The target is a DUF5961 family protein.

Target sequence: MSNQEQTYLVRRSGERAGRLVQAQSIEEAAVAWLEVADAEDGELSVIVRPCDGHDEHCLVIDLGTGETRQC

Starting nanobody, numbered sequentially along the chain: QVQLAESGGGLVQPGGSLRLSCSASGGKGAILSMGWYRQAPGKQRELVASIRMVVGDKTNYADSVKGRFTISRDNVEKRVYLEMNNLKPEDTAVYYCNARQRMTDYWGQGTQVTVSS

Predicted structure:
């Protein structure tokens, strides 16, 4: 279901600072964050949370294969 | 700098098929998406198909090619393919490979596809 964009807070696991991004889903928020992040090869973990919610979603992203999984 | 190498264009009869290939090399950091655009003489460059390279493999297609064209990827080789079936004269254009990295689009030099009636 295509919805209007929402604001998400995305931060790398282990970092206290995050970035606000506009996206239509948790996965799209992670992609939006990657557009501006200085991400390296390999795996990285990000925490994604809707700004108007409290639930954090932890994603592990493999930049080499493109696969994602929950932490 | 990301460098893109395209191949697979050519001349084909209506109803025929072609397969385009594009590989990305160089640059640092993740390639977020790759895809194909096309430009016919006198027209603006338009999206044909794109595929996400990270966080899944979501695809997008122009309405004019849905059901006829299929985009696919080999993420390890940083390569994408466009299988073009049931080609029509309207598909005649220069096809450009595109890769997106950190808000920057990179472009290939283009490969000509000609569908003769």
């Amino acid at each position: 279901m295509s919805n209007q964009e929402q604001t998400y807070l995305v931060r790398r696991s282990g970092e206290r600072a995050g970035r606000l991004v506009q996206a239509q889903s948790i996965e799209e928020a992670a992609v939006a964050w990657l557009e501006v992040a200085d991400a390296e090869d390999g795996e990285l973990s990000v925490i994604v949370r809707p700004c108007d919610g409290h639930d954090e979603h932890c994603l592990v992203i493999d930049l080499g294969t493109g696969e994602t999984r929950q932490c | 700098q990301v460098q893109l190498a395209e191949s697979g264009g050519g001349l084909v009869q209506p109803g025929g098929s072609l397969r385009l290939s594009c590989s990305a090399s160089g640059g640092k950091g993740a390639i977020l998406s790759m895809g194909w655009y096309r430009q016919a003489p006198g027209k603006q460059r338009e999206l044909v198909a794109s595929i996400r390279m990270v966080v899944g493999d979501k695809t997008n297609y122009a309405d004019s090619v849905k059901g006829r064209f299929t985009i696919s990827r080999d993420n390890v080789e940083k390569r994408v393919y466009l299988e073009m079936n049931n080609l029509k004269p309207e598909d005649t254009a220069v096809y450009y490979c595109n890769a997106r990295q950190r808000m920057t689009d990179y472009w290939g030099q283009g490969t000509q596809v000609t569908v003769s009636s």

All structures and binding outcomes here are computed predictions, and none has been measured.

The first variant puts asparagine in place of the binder's Leu32 (CDR1) and leucine in place of Val54 (CDR2). It is predicted to bind much less readily than its parent, the starting design. In the parent, Leu32 rests against the target's Leu34 and Glu35, and Val54 against its Leu63 and Gly66. The variant has no reliable pose, so we can only infer that added polarity at 32 or added bulk at 54 disturbs these contacts.

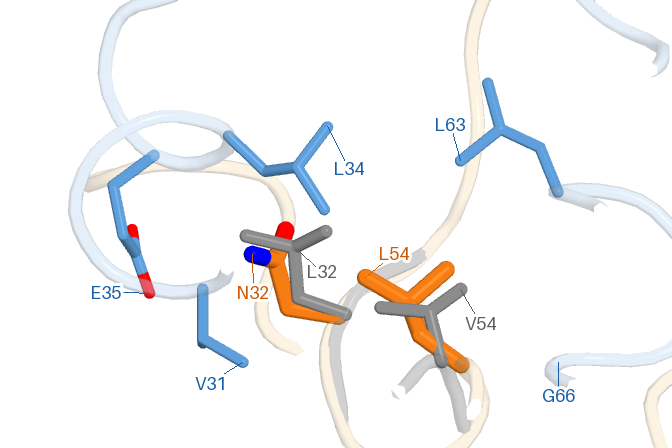
Leucine in place of Val54 and asparagine in place of Leu32, overlaid on the parent's pose, with old side chains gray, new ones orange and target residues, including Leu34, Glu35 and Leu63, blue. Each close-up shows one of several predicted models, with close polar atoms joined by dashes; some don't hold up in repeat predictions, and the text doesn't count them.

Next come arginine in place of both Ala30 and Leu32, serine in place of Arg52 and tyrosine in place of Arg102. Modeling suggests a large loss of affinity, with no dependable placement. The parent's Arg52 and Arg102 form salt bridges to the target's Glu28 and Asp38. Those charges go, while new ones arrive where nonpolar side chains meet the target's Leu63 and Leu34. Either change could be costly.

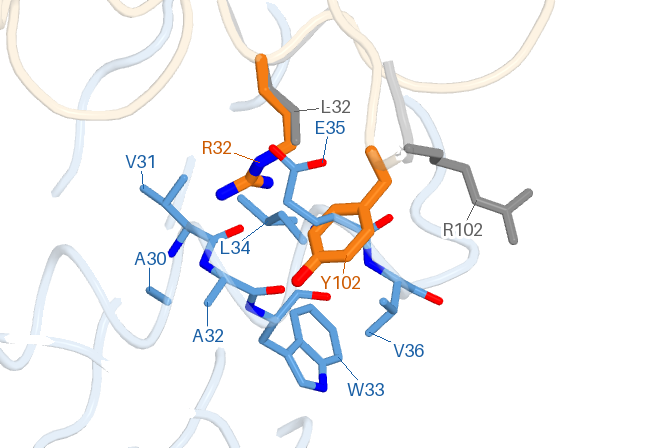
Tyrosine in place of Arg102 and arginine in place of Leu32, overlaid on the parent's pose near target Leu34, Glu35 and Val36.

With isoleucine in place of Leu32 and tyrosine in place of Gly56, the binder is likely on par with the parent. Ile32 keeps the contacts with target Leu34 and Glu35. Tyr56, in CDR2, lies against target Glu27 and hydrogen-bonds to Glu28, but neighboring Val55 loses target Ile61, and Val54 trades Leu63 and Gly66 for Leu34. Gains and losses may cancel. The starting design remains the parent.

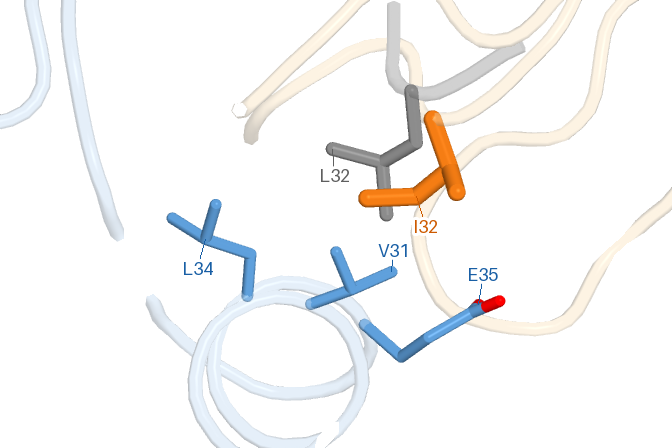
Isoleucine in place of Leu32, beside target Val31, Leu34 and Glu35.

Now repeat those two mutations, adding leucine in place of Met53 and asparagine in place of Asp105. This variant is predicted to be affinity-enhancing and becomes the parent. Tyr56 now lies against the target's Glu27, Leu59 and Thr68, covering surface that glycine cannot. Val55 keeps target Ile61, gains Ala30 and moves its backbone hydrogen bond from Gly66 to Thr68. The additions apparently make the difference, yet Leu53 only grazes the target and Asn105 makes no lasting contact. Their effect may be indirect, and we cannot separate them.

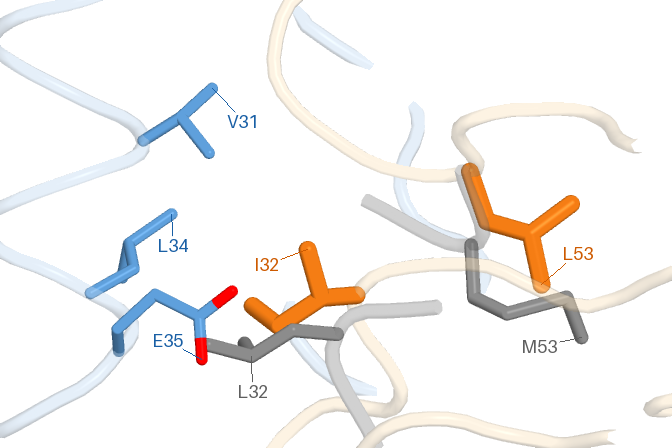
The variant with isoleucine in place of Leu32 and leucine in place of Met53, shown near target Val31, Leu34 and Glu35.

Judged against this parent, valine in place of Ile32, alanine in place of Leu53, threonine in place of Val55 and tyrosine in place of Arg100 confer greatly diminished predicted binding. No convincing complex emerges. Val55 normally nestles among the target's Glu27, Ala30, Val31 and Ile61, where threonine would put a hydroxyl in largely nonpolar surroundings. Tyrosine also cannot replace the salt bridge from Arg100, in CDR3, to target Glu35.

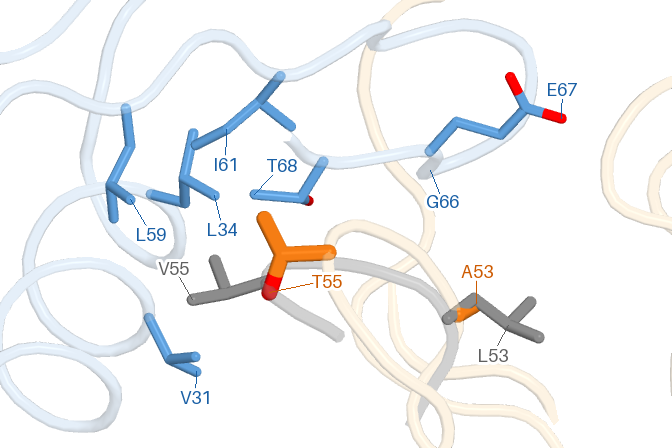
Threonine in place of Val55 and alanine in place of Leu53, overlaid on the parent's pose near target Val31, Ile61 and Gly66.

Consider arginine in place of Gly29, glutamate in place of Ala30, aspartate in place of Arg52 and lysine in place of Arg100. Computed binding is sharply down, and the pose is uncertain. Asp52 would face the target's Glu28 with a like charge, and Glu30 would bring a carboxylate against its Leu63. Both look more disruptive than lysine at 100, which preserves the charge.

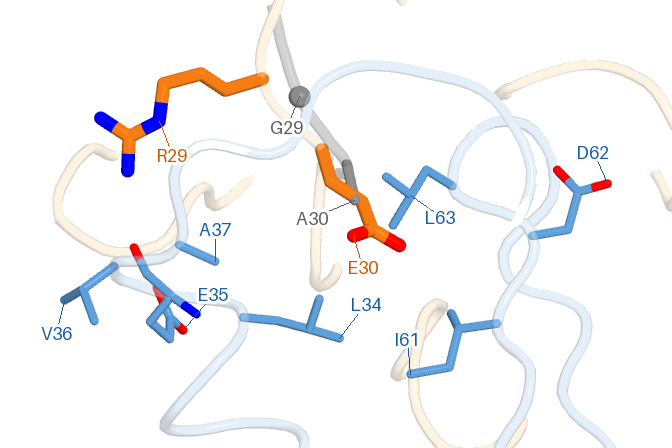
Arginine in place of Gly29 and glutamate in place of Ala30, overlaid on the parent's pose near target Leu34, Ala37 and Leu63.

Given tryptophan in place of Gly29 and aspartate in place of Ile32, the binder is expected to bind far less readily. It finds no settled position. Aspartate would remove nonpolar contact with target Leu34 and set a negative charge beside Glu35. Gly29 only brushes the target's Ala39 and Glu40, but its flexibility may matter to CDR1.

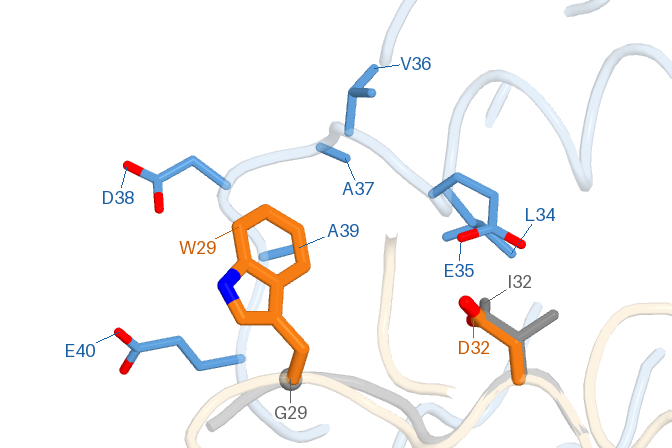
Tryptophan in place of Gly29 and aspartate in place of Ile32, overlaid on the parent's pose along target Leu34 to Glu40.

Within CDR2, take phenylalanine in place of both Arg52 and Tyr56, threonine in place of Leu53 and leucine in place of Val55. Modeling suggests that the binder loses much of its affinity, and gives no trustworthy pose. The salt bridge to target Glu28 becomes impossible, and leucine may not fit where Val55 sits, between the target's helix and its Ile61. Hydrophobicity alone is apparently not enough.

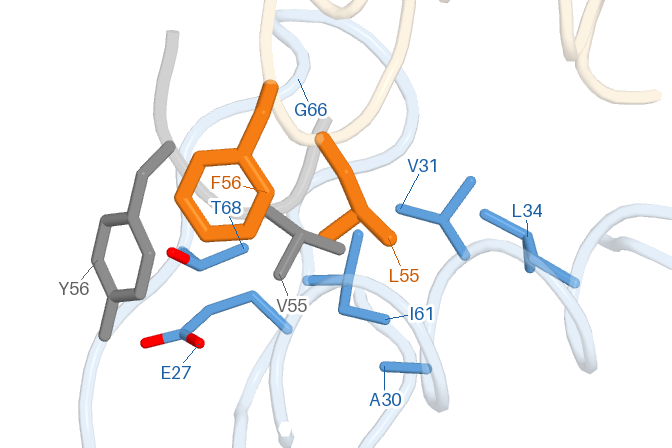
Leucine in place of Val55 and phenylalanine in place of Tyr56, near target Glu27, Val31, Ile61 and Thr68.

Tyrosine in place of Ala30, threonine in place of Asp57, arginine in place of Gln101 and leucine in place of Met103 make a likely better binder, which becomes the parent. Where Ala30 meets only target Leu63, Tyr30 also lies against Leu34 and Ala39 and hydrogen-bonds to the backbone of Leu34 and Ala37. A ring with a polar tip suits this mix of nonpolar side chains and exposed backbone. Leu103 preserves methionine's contacts with target Glu35, and Arg52 gains a salt bridge to target Glu27. Thr57 and Arg101 make no stable contact, though they make the binder more positive toward an acidic target. Tyr30 is the most visible contributor, but it is not tested alone.

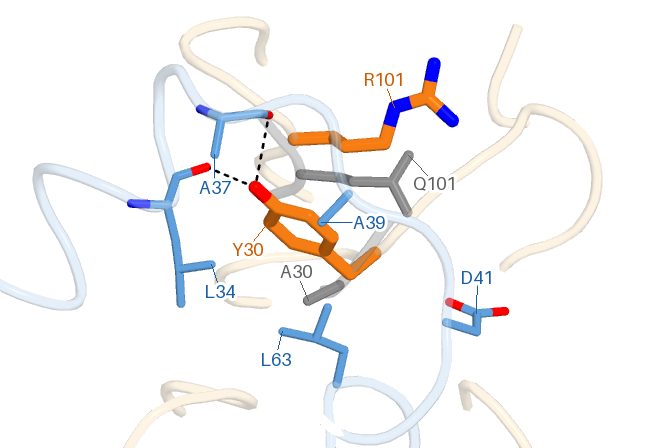
Tyrosine in place of Ala30 and arginine in place of Gln101, with target Leu34, Ala37, Ala39 and Leu63.

Another variant has isoleucine in place of both Leu53 and Leu103, tyrosine in place of Val54 and threonine in place of Val55. It is classed by prediction as strongly affinity-reducing, with no credible pose. A large ring may crowd the site where Val54 meets target Leu34, and threonine again adds polarity near target Val31 and Ile61.

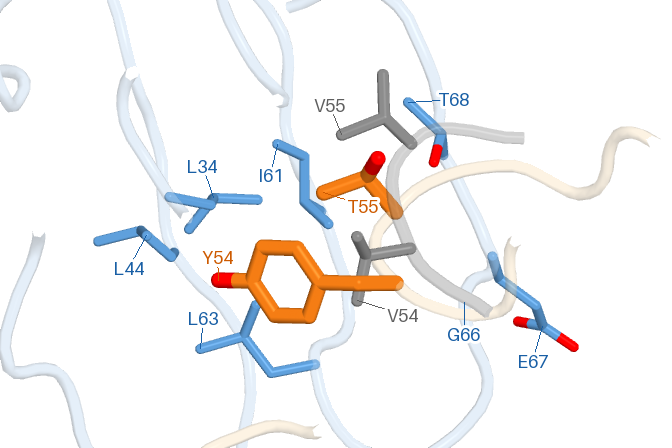
Threonine in place of Val55 and tyrosine in place of Val54, overlaid on the parent's pose near target Leu34, Ile61 and Leu63.

Asparagine in place of Tyr30, together with tryptophan in place of Val54, confers much weaker predicted binding than the parent's. The complex cannot be placed reliably. Asparagine can form hydrogen bonds, but it lacks tyrosine's reach and broad contact with the target's Leu34, Ala39 and Leu63. Tryptophan again enlarges position 54, which may have little spare room.

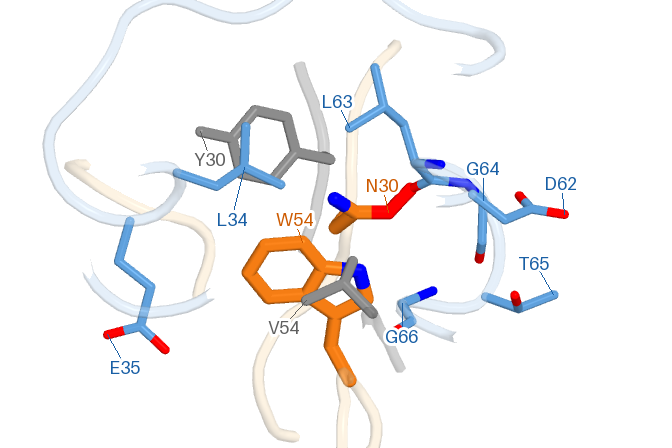
Asparagine in place of Tyr30 and tryptophan in place of Val54, near target Leu34, Leu63 and Gly66.

Now restore four starting residues: alanine in place of Tyr30, leucine in place of Ile32, glycine in place of Tyr56 and aspartate in place of Asn105. Predicted binding is far down against the parent. Here a pose remains to inspect. Ala30 retains only target Leu63, and Gly56 makes a backbone hydrogen bond to target Gly66 but gives up Glu27 and Thr68. Val54 also loses target Leu34. Since Leu32 keeps the same partners and Asp105 makes no lasting contact, the missing tyrosines are the likeliest explanation.

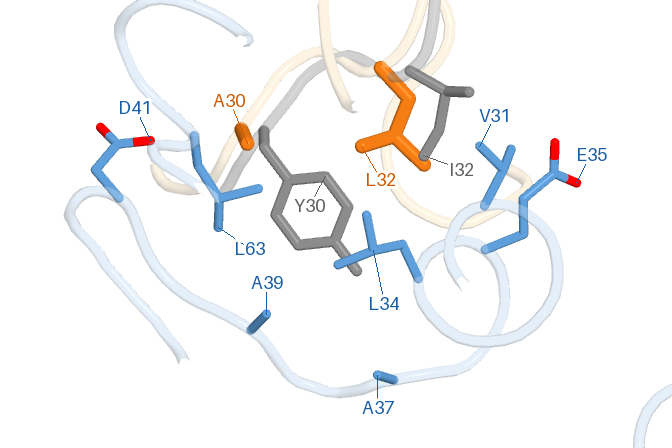
Alanine in place of Tyr30 and leucine in place of Ile32, with target Leu34, Glu35, Ala39 and Leu63.

With arginine in place of Val54 and glycine in place of Arg102, the binder is predicted to bind much less readily. Its position is unresolved. Arg54 would bring a long, charged side chain against target Leu34, while Gly102 forfeits the salt bridge to target Asp38. Even on an acidic target, where a positive charge sits probably matters.

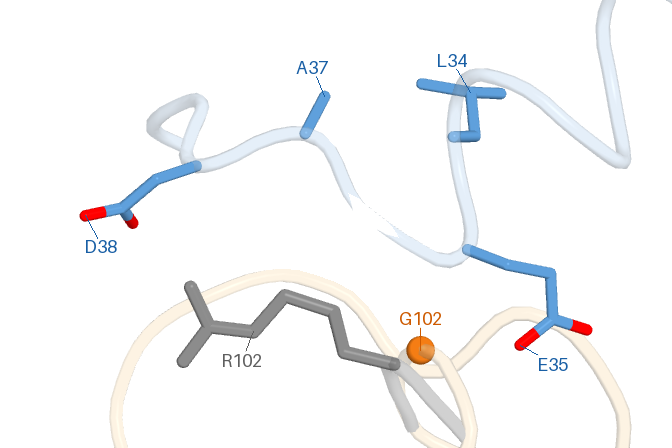
Glycine in place of Arg102, overlaid on the parent's pose near target Glu35, Ala37 and Asp38.

Take aspartate in place of Gly29, histidine in place of Ile32, phenylalanine in place of Leu53 and tyrosine in place of Val55. Modeling suggests a steep drop in affinity and offers no firm pose. Tyrosine is probably too large for the space Val55 fills against target Ala30, Val31 and Ile61. Asp29 would also lie near the target's Asp41, and histidine makes position 32 more polar.

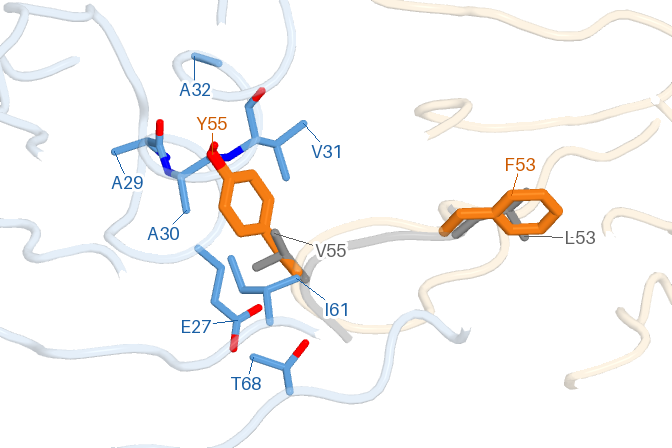
Tyrosine in place of Val55 and phenylalanine in place of Leu53, overlaid on the parent's pose near target Ala30, Val31 and Ile61.

Tryptophan in place of Tyr30, aspartate in place of Ile32, leucine in place of Arg52 and valine in place of Leu103 give a likely far poorer binder. Again there is no reliable complex. Tryptophan lacks tyrosine's hydroxyl, Asp32 would sit beside target Glu35, and Leu52 cannot pair with target Glu27. With so many changes, we learn little about tryptophan itself.

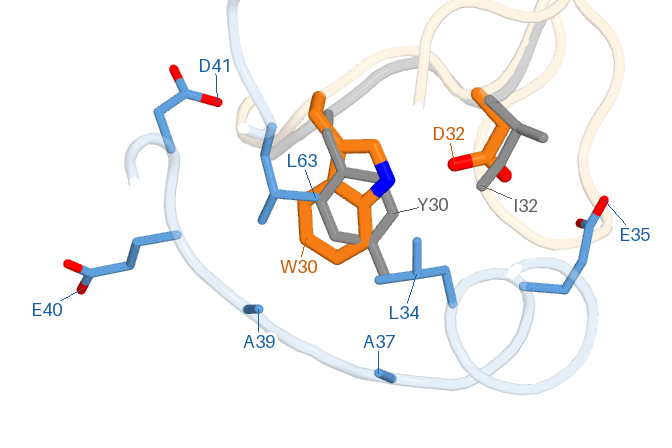
Tryptophan in place of Tyr30 and aspartate in place of Ile32, overlaid on the parent's pose near target Leu34, Glu35 and Ala39.

Proline in place of Lys58 with lysine in place of Arg100 is predicted to be affinity-enhancing, and both mutations are kept. Lys100 maintains the salt bridge to target Glu35. Lys58 only skims target Glu28, and Pro58 makes no stable contact. Leu53 and Tyr56 gain backbone hydrogen bonds to target Gly66, while Arg52 loses its salt bridge to Glu27 and Leu103 its hydrogen bond to Glu35. Proline may favor a CDR2 shape that meets the target's backbone well, although neither mutation is isolated.

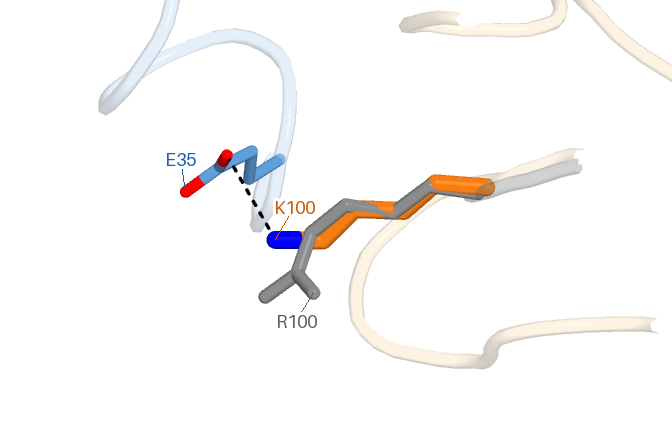
Lysine in place of Arg100, beside target Glu35.

This variant is the best overall, with a confidently modeled interface and predicted binding far better than the starting design's.

Final sequence: QVQLAESGGGLVQPGGSLRLSCSASGGKGYIISMGWYRQAPGKQRELVASIRLVVYTPTNYADSVKGRFTISRDNVEKRVYLEMNNLKPEDTAVYYCNAKRRLTNYWGQGTQVTVSS

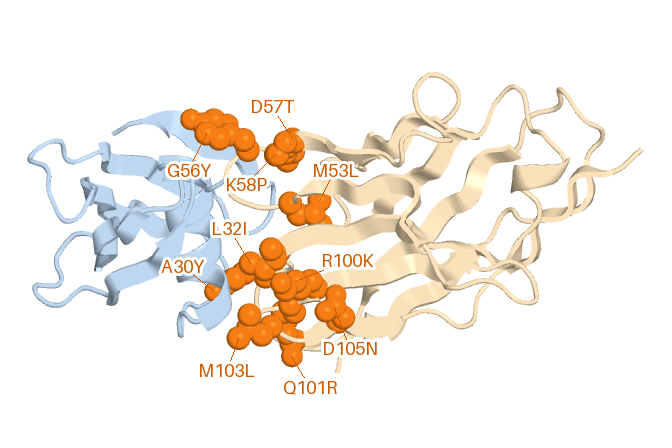
The final complex, with the target pale blue, the binder pale orange and side chains that differ from the start as orange spheres.

The predictions favor a binder that covers the target's nonpolar patch around Val31, Leu34, Ile61 and Leu63 with closely fitting side chains. That means isoleucine or leucine at binder position 32, and compact valines at 54 and 55. Tyrosines flank these, with Tyr30 against target Leu34, Ala39 and Leu63, and Tyr56 against Glu27 and Thr68. The CDR2 backbone at 53 and 56 hydrogen-bonds to target Gly66, while framework Arg73 and Lys78 engage the backbone of the neighboring target loop.

In CDR3, the models favor a positive side chain at 100 to pair with target Glu35, arginine at 102 for hydrogen bonds to the backbone of Val36 and Ala37, and leucine or methionine at 103 against Glu35. Arginine at 52 also seems worth keeping, though in the final design it rests on target Val31 without a salt bridge.

They disfavor polar or charged residues at 32, larger ones at 54 and 55, threonine at 55, loss of the two tyrosines, and new negative charges facing the target's acidic residues. Because every variant changes several positions, these preferences are inferences from combinations of mutations.